Single substitutions and small combinations in a minibinder against a Cache domain protein

The target is the Single Cache domain 2-containing protein from Burkholderiales, and the sequence used may be only one domain of it. Cache domains are best known as sensor modules of bacterial receptors. All structures and outcomes described here were computed, not measured, so whether any of these designs binds is unknown.

Target sequence: MKRLITKSALWLGVALMAGGGGIARAATTEEAVALVKEAVQLVRQDREKAFTEFNNPAGRFVKGELYIVAVSLDGVVLAHGANAKMINKNILEIKDTDGKQFVKEQTNLAKTKGSGWVDFRWPNPVTKAIEPKTVYIEKVDDLLIAGGIYKK

The site combined three stretches of the target: the N-terminal segment from Met1 to Ala18, the region from Asn83 to Thr97, and strand residues Trp122, Pro123, Lys128, Ala129 and Ile130. It was largely hydrophobic, with lysines such as Lys7, Lys85 and Lys128 scattered through it.

The binder was an 81-residue, three-helix minibinder.

Starting sequence: LTLEEATPQLVKTVVALYERNSAAALLRMKNAHVRVIDEEIAEADSEEDREFLKEFKRRAIKIWDVFIQIARVEAGLSPNQ

Folding the sequences together gives this model.
């Protein structure tokens, strides 16, 4: 045990930790579905306004850990409530910690069933930890709208 | 230090590094970290310690790979090599 911990502790000791996880309000599956359906309605009314509102981290489409991502059916991010650096990037091939290509599952689900849930493991922007996540997706026109919650 | 204690600390460390480093730098850090873990595995005194390190290594690779691919995508690159 002695030598095991020594080298690993050196790696952990390099980290500067400002782990400031704020108190995140837990979201429910019902809240995720409701927010996605509201987002879909806005996309149908005014797509450009919808993306602007989804991209606002202080806007009505960001509720603690719950946010909206709009993705084309070929995997290009059109709007992202948690990470603006993803906008216009192709995320189709991104894998979670288990190697699951969850965006490809989302696009396939949108194409075949129009809506549903996809589970994966992903970084929580509030806690800065990798956590189990479930995401509701719904197809609208040529894209999908995604909203998710971290499981407890 | 247990796996349940070490894993979250590693995630916080890798997140902090990801926020300030390129994908290429993160990959070099991953490779260096994996080499250190492999050295510890080779020097482990017991099968229990060796299995702990092997599981820690599997978790570490998964954590590094998530953030390396995110950094690649943010830079306009493929999430894969």
């Amino acid at each position: 045990m002695k030598r095991l911990i020594t080298k690993s502790a050196l790696w952990l000791g390099v980290a500067l930790m400002a782990g400031g996880g704020g108190i995140a309000r837990a979201a429910t599956t019902e809240e995720a579905v409701a927010l996605v359906k509201e987002a879909v309605q806005l996309v149908r009314q005014d797509r450009e306004k919808a993306f602007t509102e989804f991209n606002n981290p202080a806007g009505r489409f960001v509720k603690g850990e719950l946010y909206i991502v709009a993705v084309s059916l070929d995997g290009v991010v059109l709007a992202h409530g948690a990470n603006a650096k993803m906008i216009n990037k192709n995320i189709l091939e991104i894998k979670d910690t288990d190697g699951k290509q969850f965006v490809k599952e989302q696009t396939n689900l949108a194409k075949t069933k129009g809506s549903g849930w996809v589970d994966f493991r992903w970084p929580n922007p509030v806690t800065k930890a990798i956590e189990p996540k479930t995401v509701y997706i719904e197809k609208v026109d040529d894209l999908l709208i995604a909203g998710g919650i971290y499981k407890k | 230090l247990t796996l349940e204690e070490a894993t979250p600390q590693l995630v916080k460390t890798v997140v902090a590094l990801y926020e300030r480093n390129s994908a290429a730098a993160l990959l070099r850090m991953k490779n260096a970290h994996v080499r250190v873990i492999d050295e510890e595995i080779a020097e482990a005194d017991s099968e229990e310690d060796r299995e702990f390190l092997k599981e820690f290594k599997r978790r570490a690779i998964k954590i590094w790979d998530v953030f390396i691919q995110i950094a690649r995508v943010e830079a306009g690159l493929s999430p894969n090599q």

In the starting model, helix 3 supplied most of the contacts. Its Val66, Phe67, Ile70 and Val73 met Thr97, Trp122, Pro123, Met86, Lys89 and Ile94 of the target, while its Glu74 bonded to Asn83 and Lys85. Helix 2 placed Val36, Glu40 and Glu43 near target Lys7, and helix 1 rested Val11 on target Lys128. Each variant below was compared with the baseline, the best design so far.

1. The first variant carried p.Glu40Asp on helix 2, where Glu40 lay against target Lys7. Predicted binding was essentially unchanged, and the baseline stayed as it was. Asp40 kept the Lys7 contact and added hydrogen bonds to the side chain and backbone of target Ser8. Both residues are acidic, which probably explains why the swap was tolerated beside a lysine.

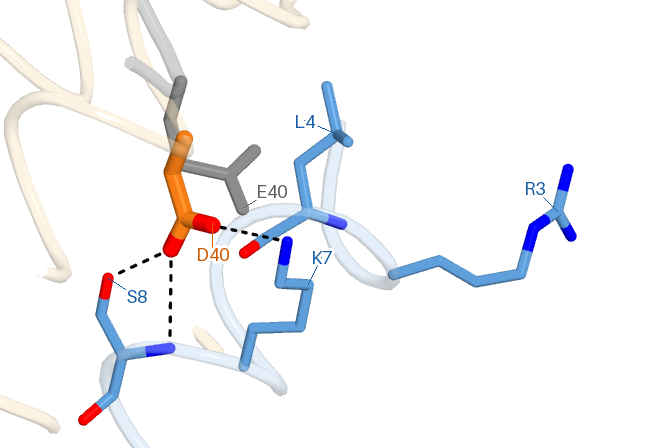
Close-up of p.Glu40Asp with target Arg3, Leu4, Lys7 and Ser8; the old side chain is gray, the new one orange and the target's residues blue. In every panel, a dashed line is a polar contact in that particular model; the description keeps to bonds found in a majority of the models.

2. Two substitutions came together: p.Val66Asn on helix 3, where Val66 touched target Thr97, Trp122 and Pro123, and p.Asn80Arg in the C-terminal loop, where Asn80 only grazed Glu93 and Lys95. The pair was predicted to weaken binding and was not kept. Asn66 held only Thr97, and Arg80 made no lasting contact. A polar side chain probably suits Trp122 and Pro123 poorly, though the two changes were not separated.

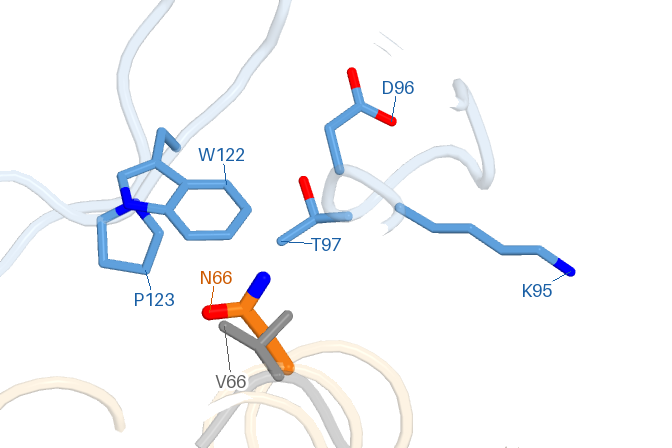
Close-up of p.Val66Asn with target Lys95, Asp96, Thr97, Trp122 and Pro123.

3. Next came p.Glu43Trp on helix 2, replacing a residue that formed a salt bridge with target Lys7. The model expected no real difference, so the baseline was retained. Trp43 found no stable partner on the target. The lost salt bridge may therefore have contributed little to predicted binding.

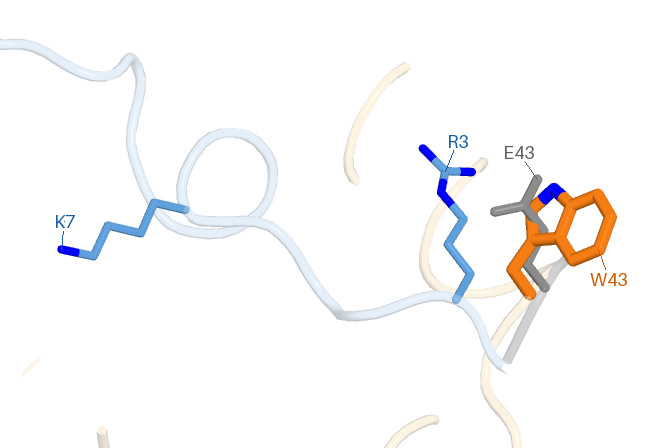
Close-up of p.Glu43Trp with target Arg3 and Lys7.

4. This variant combined p.Asp49Asn and p.Phe56Trp, both on helix 3. Asp49 had made slight contact with target Met1, and Phe56 with target Ser8. Predicted binding held level, and neither substitution was carried forward. Asn49 lost its marginal contact, whereas Trp56 settled against target Ile5. Exchanging one large aromatic for another probably altered little.

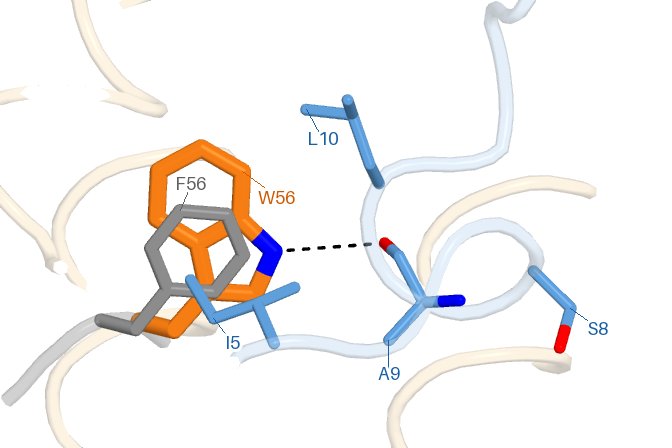
Close-up of p.Phe56Trp with target Ile5, Ser8, Ala9 and Leu10.

5. On helix 1, p.Gln9Ser replaced a residue with no lasting target contact. The computed result was a tie, and the baseline stood. Ser9 came only marginally near target Val14 and Ala15, while the binder's unchanged Glu40 gained a hydrogen bond to target Ser8. The small new side chain probably reached too little of the target to matter.

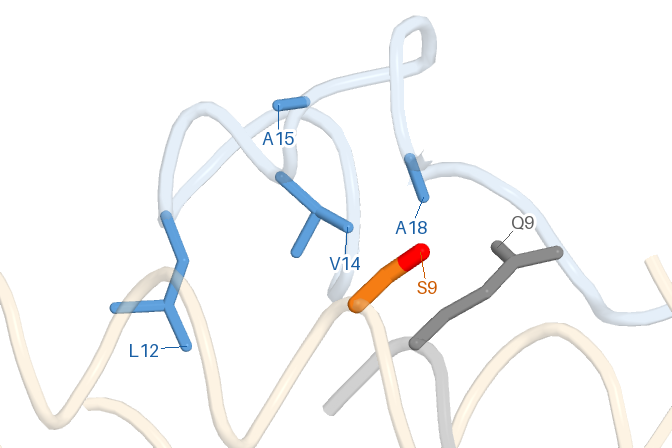
Close-up of p.Gln9Ser with target Leu12, Val14, Ala15 and Ala18.

6. Here p.Glu19Trp on helix 1, at a position without stable target contact, was paired with p.Glu43Asp on helix 2, where Glu43 bridged to target Lys7. The pair was expected to hurt binding and was dropped. Neither Trp19 nor Asp43 made a lasting contact. The missing salt bridge is a weak explanation, since Trp43 had lost it without predicted cost; the contacts leave the result unexplained.

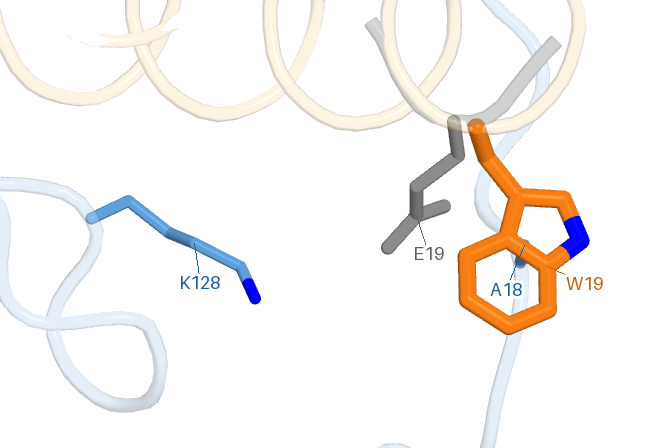
Close-up of p.Glu19Trp with target Ala18 and Lys128.

7. The next pair was p.Glu19Asp, again at a position free of target contact, and p.Asn80Tyr in the C-terminal loop, where Asn80 grazed target Glu93 and Lys95. Binding was predicted to weaken, and the baseline remained. Yet Tyr80 lay against Glu93 and Lys95 and hydrogen-bonded to the backbone of Glu93, and Glu40 gained contacts with target Ser8 and Ala9. The added contacts do not explain the decline.

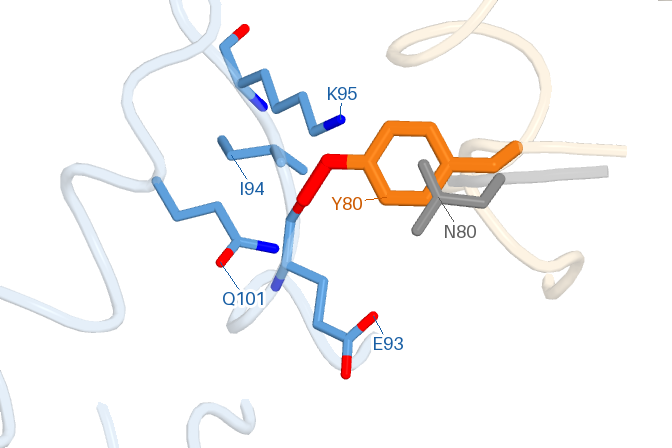
Close-up of p.Asn80Tyr with target Glu93, Ile94, Lys95 and Gln101.

8. The substitutions p.Gln9Lys on helix 1 and p.Glu39Asp on helix 2 were tried together; neither original residue held a target contact. No meaningful change was predicted, and neither was adopted. Lys9 and Asp39 also stayed free of the target, which is consistent with the flat result.

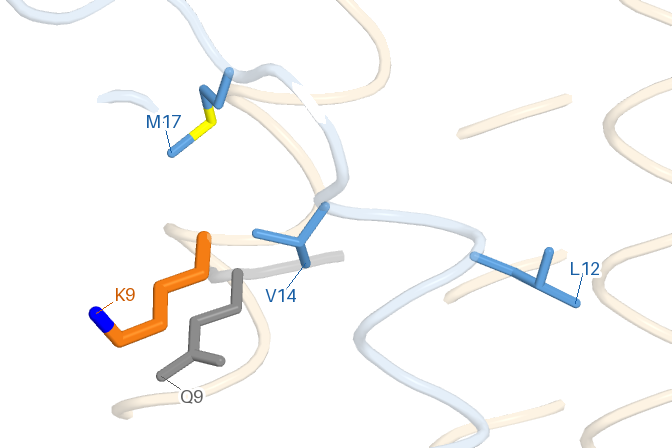
Close-up of p.Gln9Lys with target Leu12, Val14 and Met17.

9. This variant joined p.Gln9Asn on helix 1, at the same contact-free position, to p.Phe67Tyr on helix 3, where Phe67 met target Pro123. Together they were predicted to strengthen binding, and both entered the baseline. Asn9 now touched target Met17, and Tyr67 kept Pro123. Elsewhere, Pro8 reached target Lys128, and the Thr13 side chain bonded to the backbone of target Leu12. Tyrosine preserves the aromatic ring, but the gain cannot be assigned to either substitution.

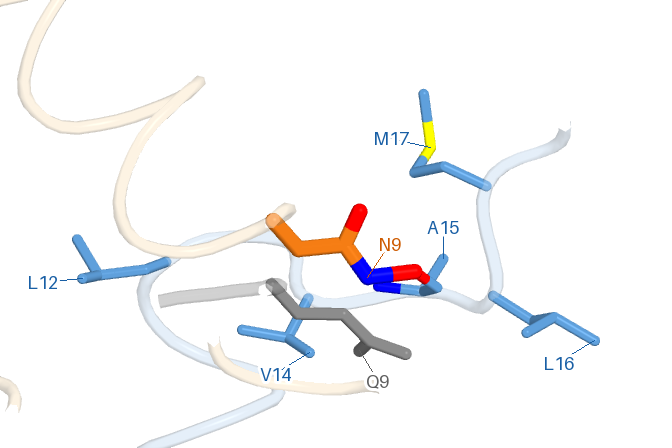
Close-up of p.Gln9Asn with target Leu12, Val14, Ala15, Leu16 and Met17.

10. From the new baseline, p.Thr13Asn on helix 1 was combined with p.Glu40Asp on helix 2. Thr13 contacted target Leu12 and bonded to its backbone; Glu40 touched target Thr6, Lys7 and Ser8, with hydrogen bonds at the last two. Predicted binding barely moved, so the baseline was unchanged. Asn13 kept its bond and added Ala15, while Asp40 kept its bonds and gained one to Thr6. Both replacements preserved polar character, a likely reason for the neutral result.

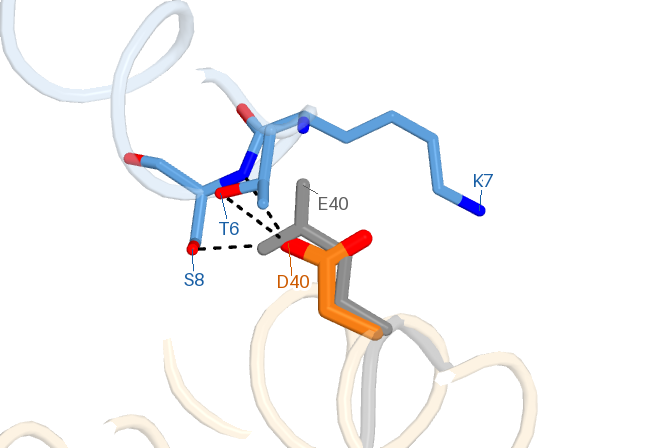
Close-up of p.Glu40Asp with target Thr6, Lys7 and Ser8.

11. Two substitutions followed: p.Asp45Glu, in a loop away from the target, and p.Val66Leu on helix 3, where Val66 touched target Trp122 and Pro123. The variant was expected to help binding, and it became the baseline. Leu66 kept both contacts and added Thr97 and Ile130, while Val11 moved from target Lys128 to Ile130. The larger hydrophobic side chain probably filled this pocket better, although p.Asp45Glu was never tested separately.

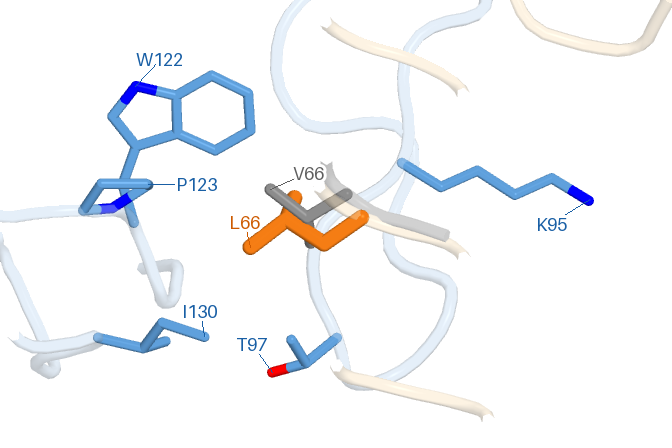
Close-up of p.Val66Leu with target Lys95, Thr97, Trp122, Pro123 and Ile130.

12. Adjacent helix 3 residues were changed in p.Val73Trp and p.Glu74Trp. Val73 had lain against target Met86 and Lys89; Glu74 had contacted Lys85, hydrogen-bonded to Asn83 and made a backbone bond to Lys89. The pair was predicted to weaken binding severely and was rejected. The model gave no reliable placement, so there were no new contacts to interpret. Two bulky indoles may simply have been too large for this space.

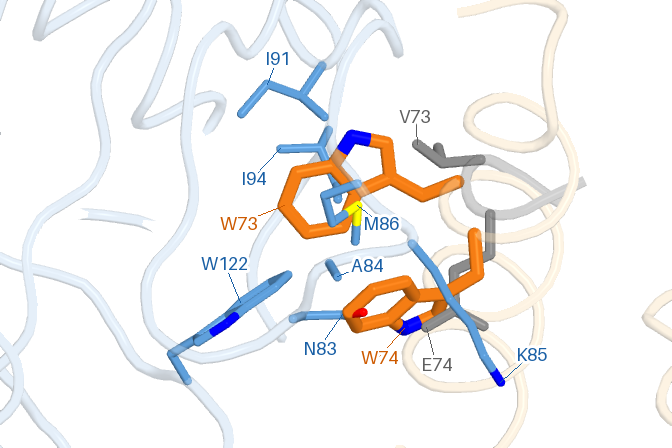
Close-up of p.Val73Trp and p.Glu74Trp, laid onto the earlier design's pose, with target Asn83, Ala84, Lys85, Met86, Ile91, Ile94 and Trp122.

13. A single substitution, p.Ile70Thr, altered the helix 3 residue that rested on target Trp122. It was expected to hurt binding badly, and the baseline was kept. Thr70 no longer held Trp122 and made only fleeting contact with Met86; Leu66 also lost Thr97 and Ile130. Threonine is smaller and more polar than isoleucine, probably a poor match for this hydrophobic surface.

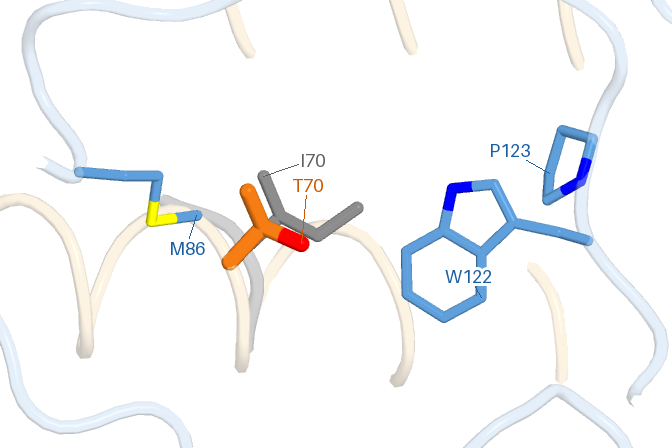
Close-up of p.Ile70Thr with target Met86, Trp122 and Pro123.

14. Also alone, p.Lys62Ala shortened a helix 3 side chain that lay along target Thr97. Binding was predicted to strengthen, and alanine joined the baseline. Ala62 still touched Thr97, while Val36 reached target Trp11, Ile63 reached Ile130 and Ile70 regained Met86. A small, uncharged residue may fit more easily beside this hydrophobic patch.

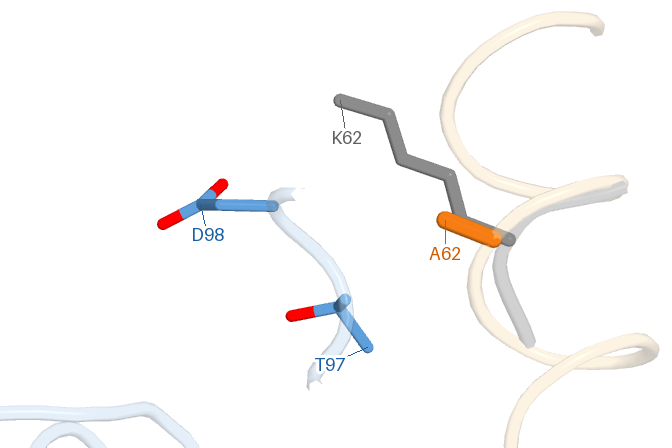
Close-up of p.Lys62Ala with target Thr97 and Asp98.

15. Within helix 1, p.Ala16Pro replaced a residue that made no lasting target contact. The prediction was neutral, and the substitution was not adopted. Pro16 also lacked target contact, but the binder's pose shifted, and Ala32, His33 and Val36 all left target Trp11. Proline usually disturbs helices, so its apparent tolerance here is not explained by the contacts.

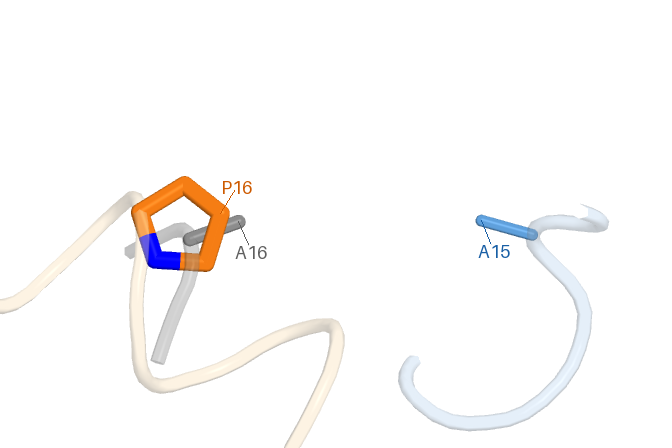
Close-up of p.Ala16Pro with target Ala15.

16. This variant carried p.Glu5Gln on helix 1, away from the target, and p.Ala32Leu on helix 2, where Ala32 touched target Trp11. Predicted binding was much the same, leaving the baseline in place. Leu32 lost Trp11, as did Val36, and Glu40 lost Ser8. Leucine's extra bulk may have fitted poorly beside Trp11, though these losses carried no clear predicted cost.

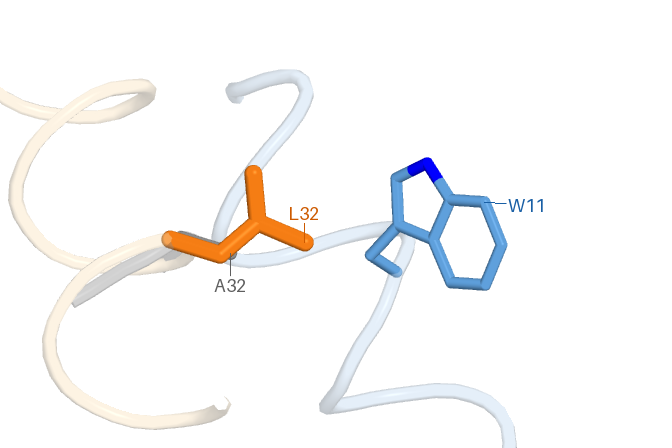
Close-up of p.Ala32Leu with target Trp11.

17. Helix 3 received p.Tyr67Phe, at a residue touching target Pro123 and Ile130, and p.Glu74Leu, at the residue bonded to target Asn83 and Lys89 and lying against Lys85. The pair was predicted to weaken binding drastically and was discarded. Phe67 kept only Pro123; Leu74 met Lys85 and Met86 but lost both hydrogen bonds, and the pose shifted. Leucine's side chain cannot hydrogen-bond, a probable contributor, but the two effects remain entangled.

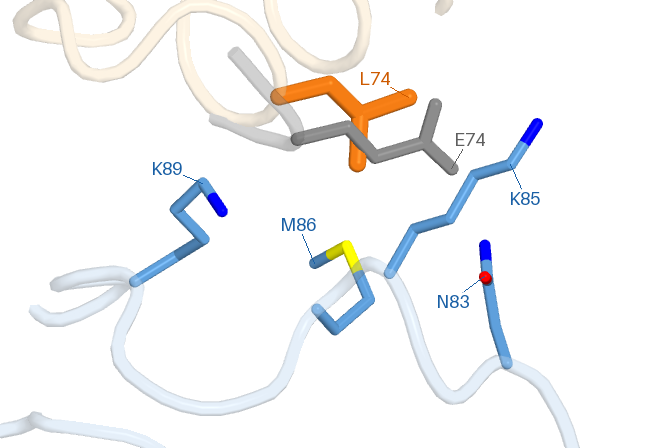
Close-up of p.Glu74Leu with target Asn83, Lys85, Met86 and Lys89.

18. Tested alone, p.Leu66Ala truncated the helix 3 side chain that met target Thr97, Trp122, Pro123 and Ile130. A large loss of binding was predicted, and leucine was retained. Ala66 kept Trp122 and Pro123 but lost the other two, and Ile70 lost Met86. Alanine was probably too small to fill the space.

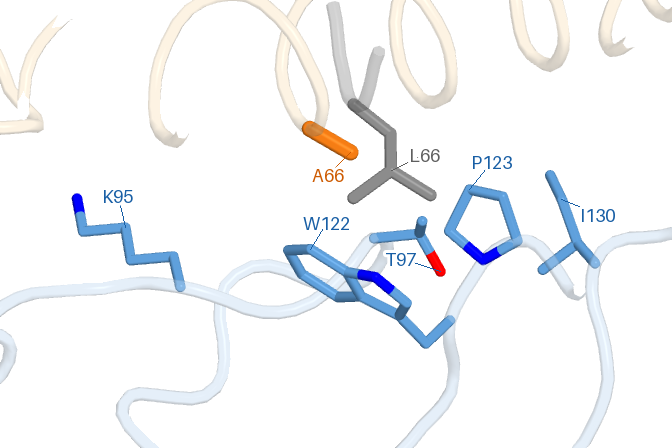
Close-up of p.Leu66Ala with target Lys95, Thr97, Trp122, Pro123 and Ile130.

19. Finally, p.Ile37Phe on helix 2, where Ile37 touched target Ser8, was combined with p.Glu74Asp on helix 3, at the residue contacting Asn83, Lys85 and Lys89. The pair was expected to hurt binding and was not kept. Phe37 still met Ser8. Asp74 formed a salt bridge with Lys85 and kept its backbone bond to Lys89, but lost Asn83. Aspartate's shorter side chain may account for that lost bond; the overall decline cannot be assigned to either change.

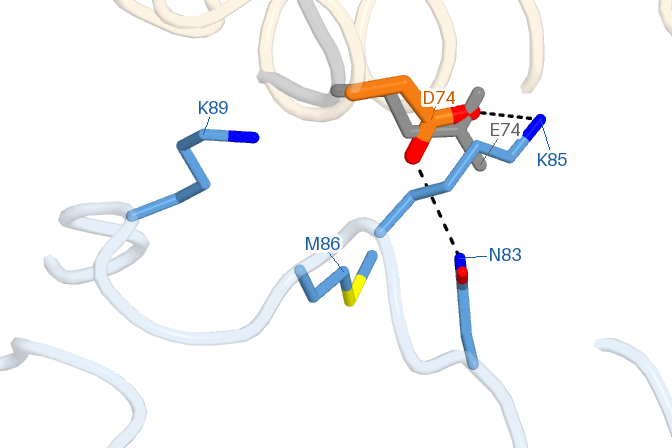
Close-up of p.Glu74Asp with target Asn83, Lys85, Met86 and Lys89.

The best design was therefore the variant from paragraph 14, carrying p.Gln9Asn, p.Asp45Glu, p.Lys62Ala, p.Val66Leu and p.Phe67Tyr. Its predicted improvement over the start was large.

Final sequence: LTLEEATPNLVKTVVALYERNSAAALLRMKNAHVRVIDEEIAEAESEEDREFLKEFKRRAIAIWDLYIQIARVEAGLSPNQ

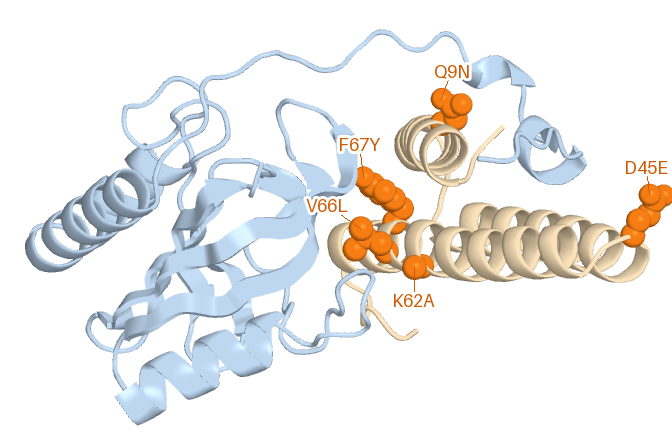
The whole final complex, with the target pale blue, the binder pale orange and the side chains that differ from the start shown as orange spheres.

Taken together, the predictions favor a binder whose third helix presents a well-fitted hydrophobic face to this target. Position 66 favored leucine: alanine alone was much worse, and asparagine fared poorly in a pair. Position 70 favored isoleucine over threonine, facing target Met86 and Trp122. Position 62 favored small alanine over lysine beside Thr97. Tyrosine at 67 appeared in a better pair and its loss in a much worse one, so its value is suggested, not isolated.

Glutamate at 74, near Asn83, Lys85 and Lys89, also looks worth keeping, though every replacement there came with another change. On helix 2, an acidic residue at 40 suits Lys7 and Ser8, with glutamate and aspartate predicted equivalent. Position 9 tolerated several polar residues. The predictions advise against polar or undersized side chains at 66 and 70, and against paired tryptophans at 73 and 74. They also caution that extra contacts, as with tyrosine at 80, need not mean stronger predicted binding.